The target was holo-[acyl-carrier-protein] synthase from Nostocales: MFMEDRLCASSSESSIQIKTGIDIVCIKDIQEMIDAPIGVWLTEREWKDTIALAHETHRLQRLAGKFACKEAILKVLESSISETELVDIEVLHNSSGKPIVFLQGSALSYWMKMAAIHLDVSISHEKDFAVAIAVAMCWKDCKI

The starting design was a 64-residue minibinder: SEEEEDARVARKLKEQAEKMAKKIVASFEENGNDDEAAILEEIEKAARFYLALFKRRLKKNRGQ

Here is the predicted structure of the unmutated complex.
């Protein structure tokens, strides 16, 4: 965490800010959203990522997880659904099931203004809920 | 006020829904598909999403 030099002893070194966002979603609420056409809140890749799961229950959990993750990322970006479309925050999964995020459109614009250097996310679900956390590392003096 | 911000968010989501409706029409036209009932059904599905998104925001803001 700390360099050998004391953090407060060097005013010429860049400082790191941590920004976080969290959201919890009731899976029941996603059922009103699952019929939306591709491009409304899910990309074609996200739809394919979802249907790759064999069981409907797992697909609903994945959809709730993607939704919670997009909302958590909006909080990190200090944006809202009125300023950033959810489809511009793409949440996919690698072979081990870890979420991987891609930003486009207005989401990418907000990200670039933050001078952010790293974004990571985690998604969990239990019973009827999905929860997502997003964490970003940003340069302290570069925020617009 | 909170009511003014709610109205602003609703207007922005309506704009997104209208933009999506135009994209849906264009997509059907690009594929040579003029099935009006199918086009309207897809537009309705998109509109239901934006309404659900807005309703969720209101519940969270009002503790419901």
């Amino acid at each position: 965490m700390f360099m050998e030099d004391r953090l407060c002893a060097s005013s010429s070194e860049s400082s790191i800010q941590i920004k976080t966002g969290i959201d919890i979603v009731c899976i029941k609420d996603i059922q009103e959203m699952i019929d939306a056409p591709i491009g409304v809140w899910l990309t074609e890749r996200e739809w394919k990522d979802t249907i790759a799961l064999a069981h409907e229950t797992h697909r609903l959990q994945r959809l709730a997880g993607k939704f919670a993750c997009k909302e958590a990322i909006l909080k990190v970006l200090e944006s809202s659904i009125s300023e950033t479309e959810l489809v511009d925050i793409e949440v996919l999964h690698n072979s081990s099931g870890k979420p991987i995020v891609f930003l486009q459109g207005s989401a990418l614009s907000y990200w670039m203004k933050m001078a952010a250097i790293h974004l990571d996310v985690s998604i969990s679900h239990e019973k009827d809920f999905a929860v997502a956390i997003a964490v970003a590392m940003c340069w302290k003096d570069c925020k617009i | 006020s909170e009511e003014e911000e709610d109205a602003r968010v609703a207007r922005k989501l309506k704009e997104q829904a209208e933009k999506m409706a135009k994209k849906i029409v264009a997509s059907f036209e690009e594929n040579g598909n003029d099935d009006e009932a199918a086009i309207l059904e897809e537009i309705e599905k998109a509109a239901r999403f934006y309404l659900a998104l807005f309703k969720r925001r209101l519940k969270k803001n009002r503790g419901q």

The binder laid two helices across the site. Its first helix ran along the target's loops, near G39, V40 and I81 through E85. Its second covered a hydrophobic patch that included target M33, F67 and L86, then reached the target's acidic D23 and E71. Every structure and outcome here was computed rather than measured, with each effect judged by comparing predicted interfaces.

The first trial changed M to K at position 20 and R to W at position 57. The methionine had rested on target G39 and V40, the arginine on target I81. Predicted binding went far down against the starting design. No reliable pose emerged, so contacts could not explain the loss.

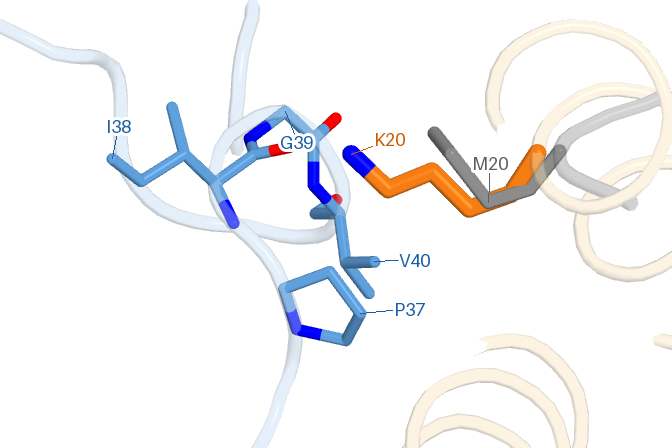
M to K at position 20 is overlaid on the earlier pose, with the old side chain gray, the new one orange, and target P37 through V40 blue. The close-ups each come from a single predicted structure, whose polar contacts are dashed; only those that persist from model to model count as bonds in the text.

Trial 2 changed R to K at positions 48 and 56, F to Y at 49, and K to P at 60. Binder R48 had grazed target D35, while binder F49 lay against target M33, A36, V40 and W41. Binder R56 had formed salt bridges with target D23 and E71, and binder K60 with that same aspartate. This binder was predicted to engage the target far less tightly than the best design so far. Its placement was uncertain, though proline may have disrupted the helix.

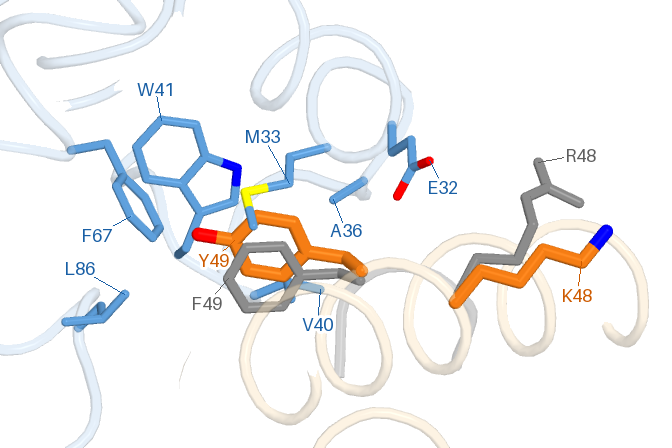
F to Y at position 49 and R to K at 48 are overlaid on the earlier pose, near target M33, V40 and W41.

Trial 3 changed I to V at position 24, which had brushed target P37, and Y to W at 50, which had leaned on target V40. My read of the prediction was a probable large loss in affinity. The binder found no clear position, perhaps because the larger ring fitted poorly.

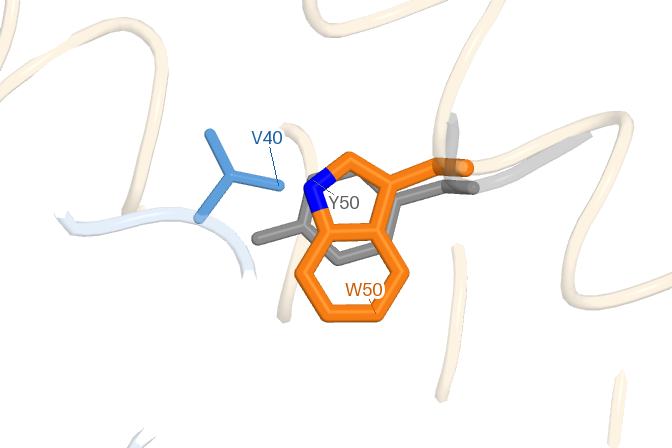
Y to W at position 50 is overlaid on the earlier pose, beside target V40.

Trial 4 changed E to L at position 42, K to F at 45, F to W at 49, and A to W at 52. Together, the old residues had covered target M33, D35 through P37, V40 and W41. Built from the best design so far, this variant was modelled as much the weaker binder. It had no dependable pose, and I suspect the added bulk crowded the interface.

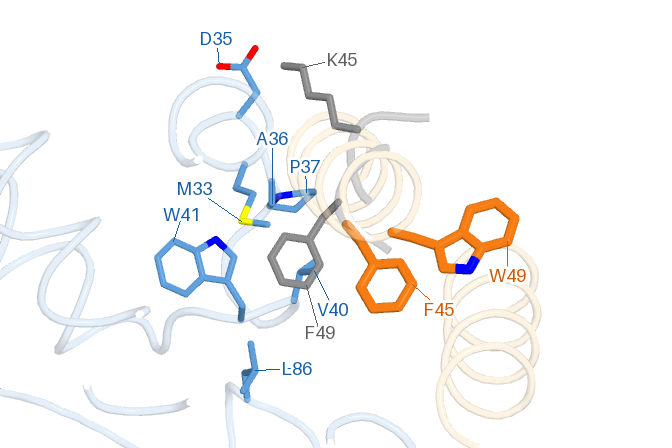
F to W at position 49 and K to F at 45 are overlaid on the earlier pose, near target M33, P37 and W41.

Trial 5 paired M to K at position 20 with E to Q at 42. The methionine had touched target G39 and V40, the glutamate target P37. In the prediction, this variant performed better than the best design so far, and both mutations were carried forward. Binder K20 kept the packing, and added a hydrogen bond to the backbone of target G39 and a salt bridge to target E85. Binder Q42 stayed on target P37, while binder A46 loosened from it. Lysine's long stem and charged tip plausibly suited this spot, though neither mutation was tested alone.

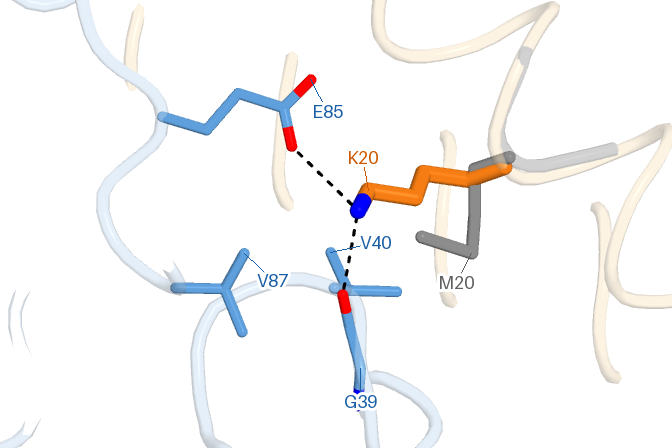
M to K at position 20 is shown with target G39, V40, E85 and V87.

Trial 6 changed K to N at position 12, which had rested on target S82, and K to E at 19, which had paired with target E85. Predicted affinity was seemingly lower than that of the best design so far. Binder N12 kept its contact, but binder E19 had no steady partner. Elsewhere, binder R57 gained a salt bridge to target E71, and binder L53 left target I81. Reversing a charge beside a target acid was the likely cost.

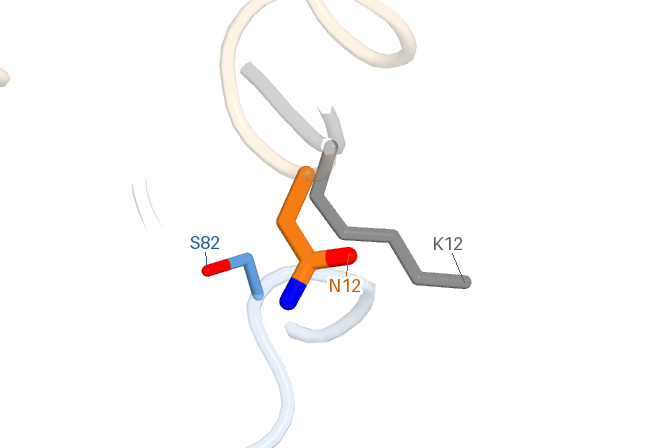
K to N at position 12 is shown with target S82.

Trial 7 changed R to A at position 8, K to M at 20, A to L at 52, and L to Y at 53. The arginine had bonded to target S82 and E83, and the lysine to target G39 and E85. The alanine had touched target M33, and the leucine target F67, I81 and L86. Computed binding went down against the best design so far. Binder L52 added contact with target E32, and binder Y53 hydrogen-bonded to target E71, but losing the salt bridges at positions 8 and 20 may have outweighed those gains.

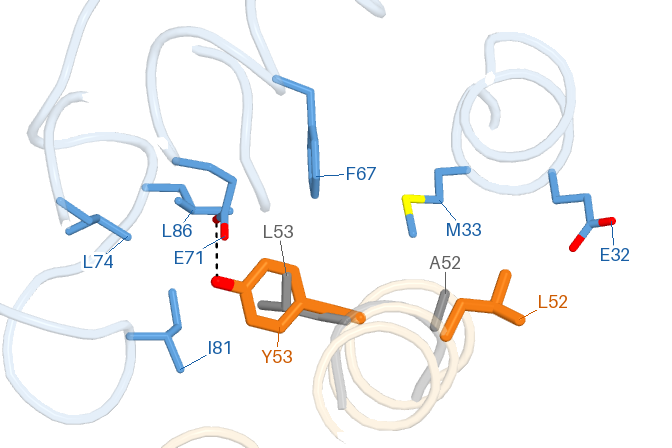
L to Y at position 53 and A to L at 52 are shown with target E32, M33, F67 and E71.

Trial 8 changed Q to E at position 42, L to K at 53, R to K at 56, and K to Y at 60. The glutamine had touched target P37, the leucine the hydrophobic patch, and both basic residues target D23. This binder was expected to engage far less tightly than the best design so far. No trustworthy pose appeared, possibly because a charge faced the hydrophobic patch while the nearby salt bridges were disturbed.

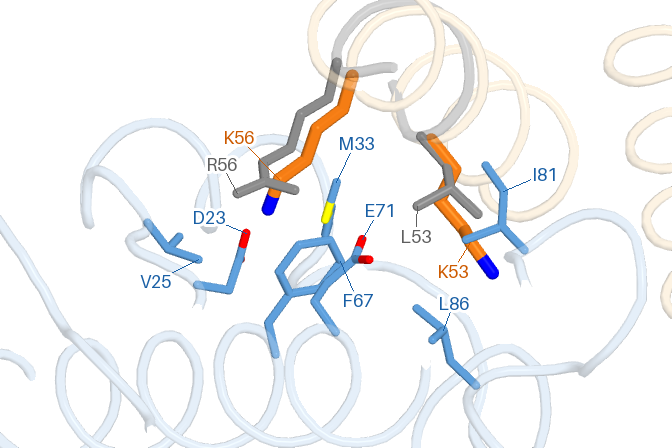
R to K at position 56 and L to K at 53 are overlaid on the earlier pose, near target D23, F67 and E71.

Trial 9 changed R to K at position 8, K to G at 19, F to R at 49, and L to V at 53. The first two had paired with target E83 and E85, and the others had covered the hydrophobic patch. I read the prediction as a probable steep loss in affinity. The pose was unresolved, but trading large nonpolar side chains for a charged one and a shorter one could have undermined the central packing.

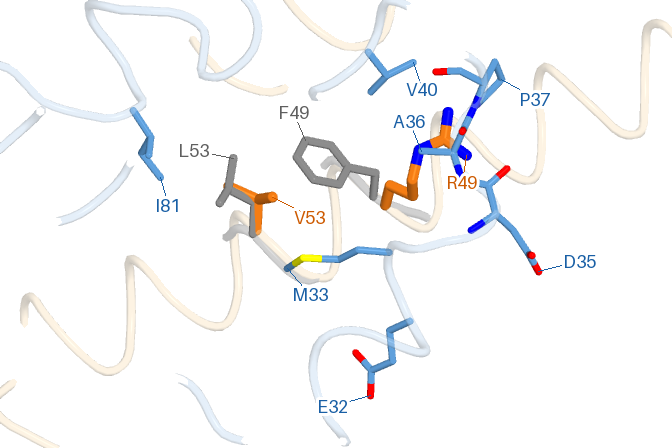
F to R at position 49 and L to V at 53 are overlaid on the earlier pose, near target M33, V40 and I81.

Trial 10 changed Q to W at position 16, K to N at 20, Q to I at 42, and K to Y at 45. The first two had hydrogen-bonded to the target backbone at I81 and G39, and the others had touched target P37 and D35. Made from the best design so far, this variant was predicted to be the far weaker binder. It could not be placed reliably, perhaps for want of those backbone bonds.

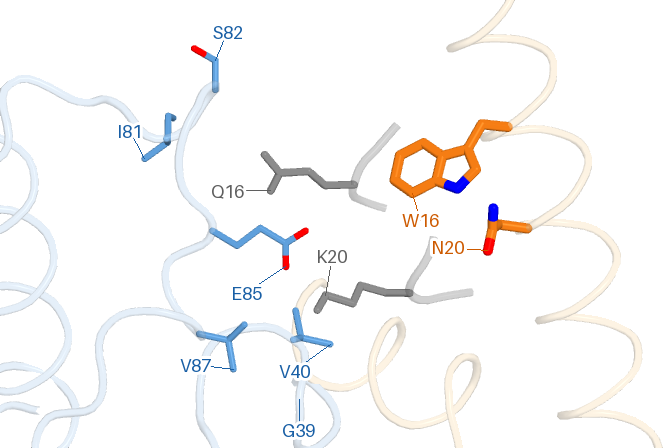
Q to W at position 16 and K to N at 20 are overlaid on the earlier pose, near target G39, I81 and E85.

Trial 11 changed R to K at position 8, K to M at 20, Q to E at 42, and K to E at 60. The old residues' partners had included target E83, E85, P37 and D23, respectively. As modelled, the variant performed far worse than the best design so far. Binder K8 kept its salt bridge, binder M20 offered only packing, and binder E60 sat close to target D23. Repulsion there probably compounded the cost of undoing trial 5.

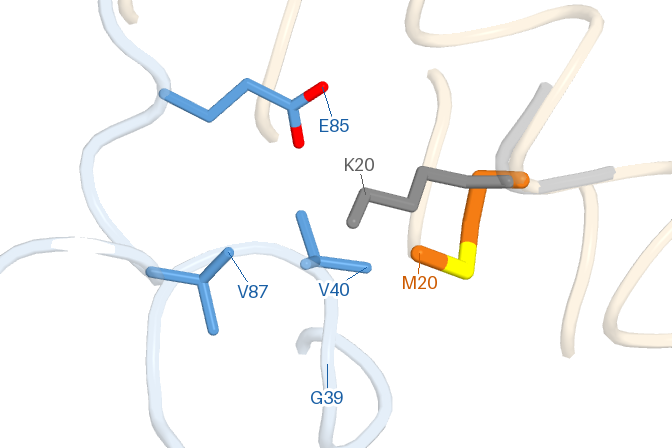
K to M at position 20 is shown with target G39, V40, E85 and V87.

Trial 12 changed R to H at position 8, K to P at 12, K to E at 20, and Y to F at 50. The first two had contacted target S82 and the others target V40, with salt bridges from position 8 to target E83 and from 20 to target E85. Computed affinity seemed far lower than that of the best design so far. With no convincing pose, I could only suspect the proline within a helix and the acid facing target E85.

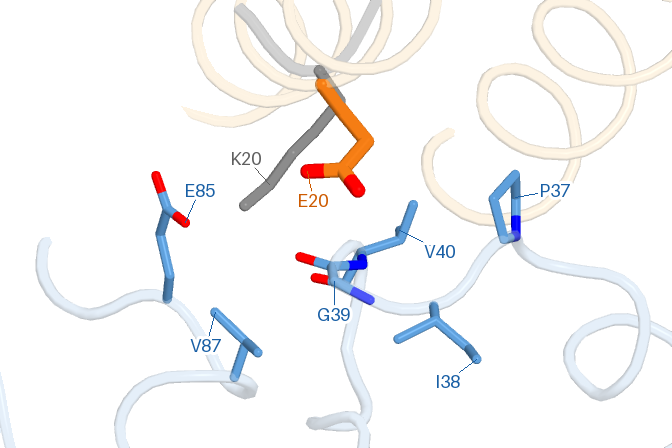
K to E at position 20 is overlaid on the earlier pose, near target G39, V40 and E85.

Trial 13 changed E to D at position 2, which had no lasting target contact, and K to R at 19, which had paired with target E85. Predicted binding was about flat against the best design so far, and neither mutation was kept. Binder D2 stayed free and binder R19 preserved the salt bridge, suggesting that either positive residue could serve.

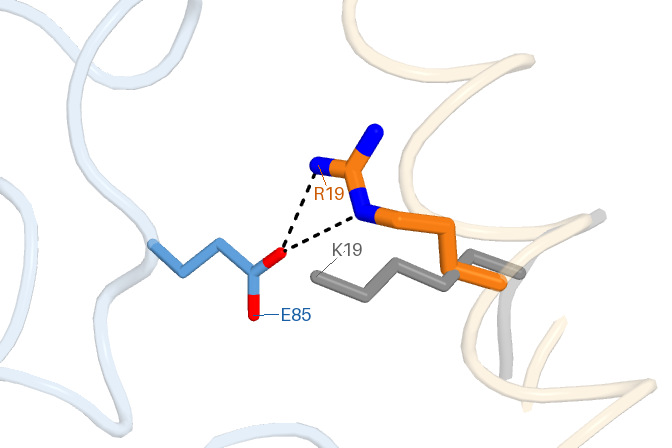
K to R at position 19 is shown with target E85.

Trial 14 changed A to V at position 46, which had skimmed target P37 and V40, and R to E at 48, which had grazed target D35. This binder was predicted to engage about as tightly as the best design so far, which stayed in place. Binder V46 and I24 settled against target P37, while binder E48 made no steady contact. These edge positions may have mattered little, or their effects cancelled.

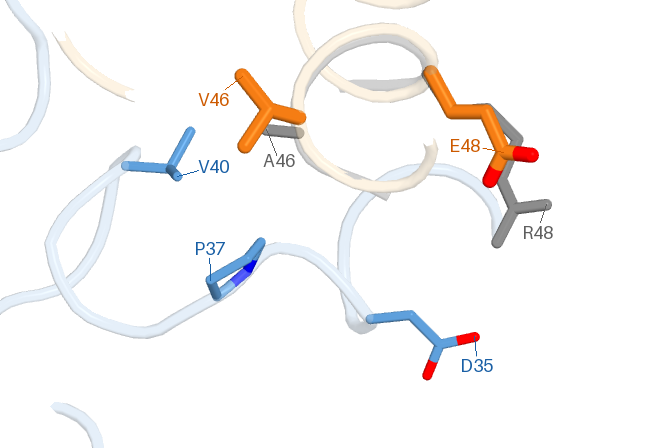
A to V at position 46 and R to E at 48 are shown with target D35, P37 and V40.

Trial 15 changed V to T at position 9, Q to T at 42, F to M at 49, and A to Y at 52. The first two had touched target S82 and P37, and the others had shared target M33. My read of the computed result was a probable large drop in affinity. The pose was uncertain, but removing one ring and inserting another nearby may have spoiled the fit.

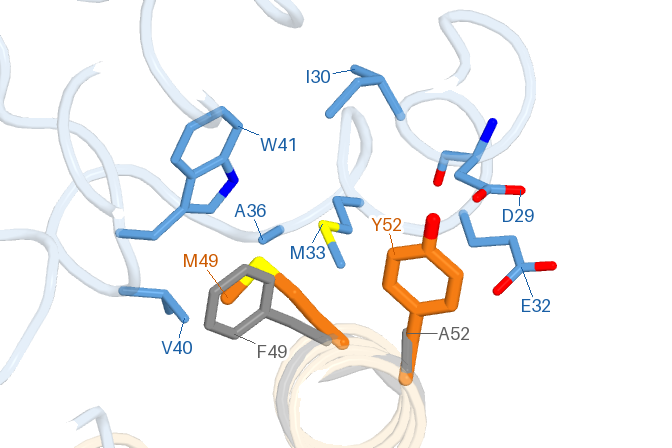
F to M at position 49 and A to Y at 52 are overlaid on the earlier pose, near target E32, M33 and W41.

Trial 16 changed R to Y at position 8, K to R at 19 and 59, and R to W at 57. Binder R8 and K19 had paired with target E83 and E85, binder R57 had rested on target I81, and binder K59 had only brushed target D29. Built from the best design so far, this variant was the stronger predicted binder, and all four mutations were carried forward.

Binder Y8 lay against target S82 and E83, hydrogen-bonding to the latter, and binder R59 formed a salt bridge with target D29. Binder R19 and W57 kept the existing partners. The new contacts may have helped, but none was isolated. Notice that binder K20 and W57, unfavorable together in trial 1, now coexisted, so their effect apparently depended on the rest of the sequence.

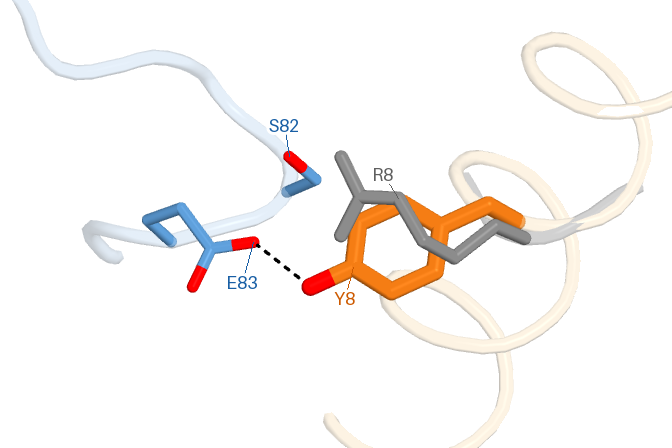
R to Y at position 8 is shown with target S82 and E83.

Trial 17 changed A to G at position 52, which had touched target M33, and R to I at 59, which had paired with target D29. The variant's predicted performance was on par with the best design so far, and it was not kept. Both contacts faded, while binder K45 gained a salt bridge to target D35 and binder F49 reached target F67. Either these compensated, or the bridge from position 59 contributed little.

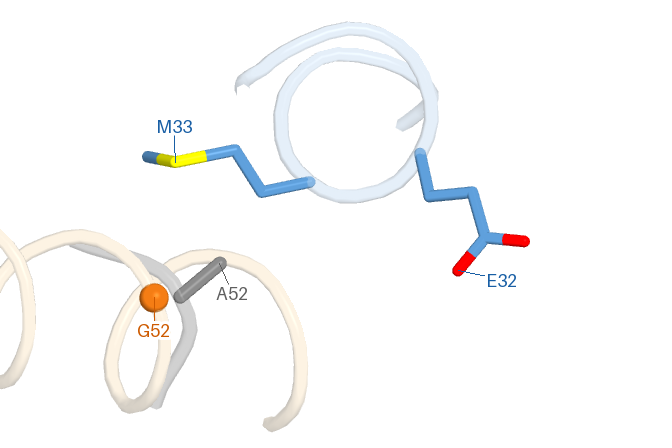
A to G at position 52 is shown with target E32 and M33.

The best design overall came from trial 16, and was predicted to bind far better than the start: SEEEEDAYVARKLKEQAERKAKKIVASFEENGNDDEAAILEQIEKAARFYLALFKRWLRKNRGQ

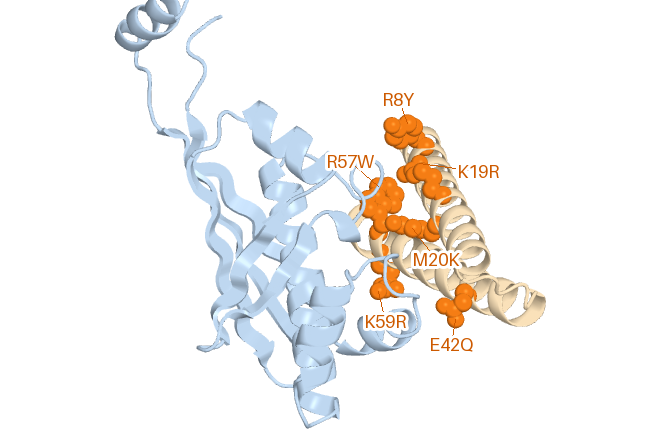
The final complex shows the target pale blue and the binder pale orange, with side chains that differ from the start as orange spheres.

So what did this target want from a binder? The predictions favored a hydrophobic center, with binder F49 on target M33 and W41, binder Y50 on target V40, binder L53 on target F67 and I81, and a small residue at position 52. Around it, they favored positive side chains facing the target's acids: binder R56 and K60 toward target D23, lysine or arginine at 19 toward target E85, and lysine at 20 reaching both that acid and the backbone of target G39. Binder Q16 and Y8 added hydrogen bonds to the target's I81 to E83 loop.

The predictions disfavored designs with acids at binder positions 19, 20 or 60, prolines in the helices, bulky residues at 52, or any tested replacement of binder F49, Y50 or L53. Because every trial combined mutations, these preferences remained inferences about each position.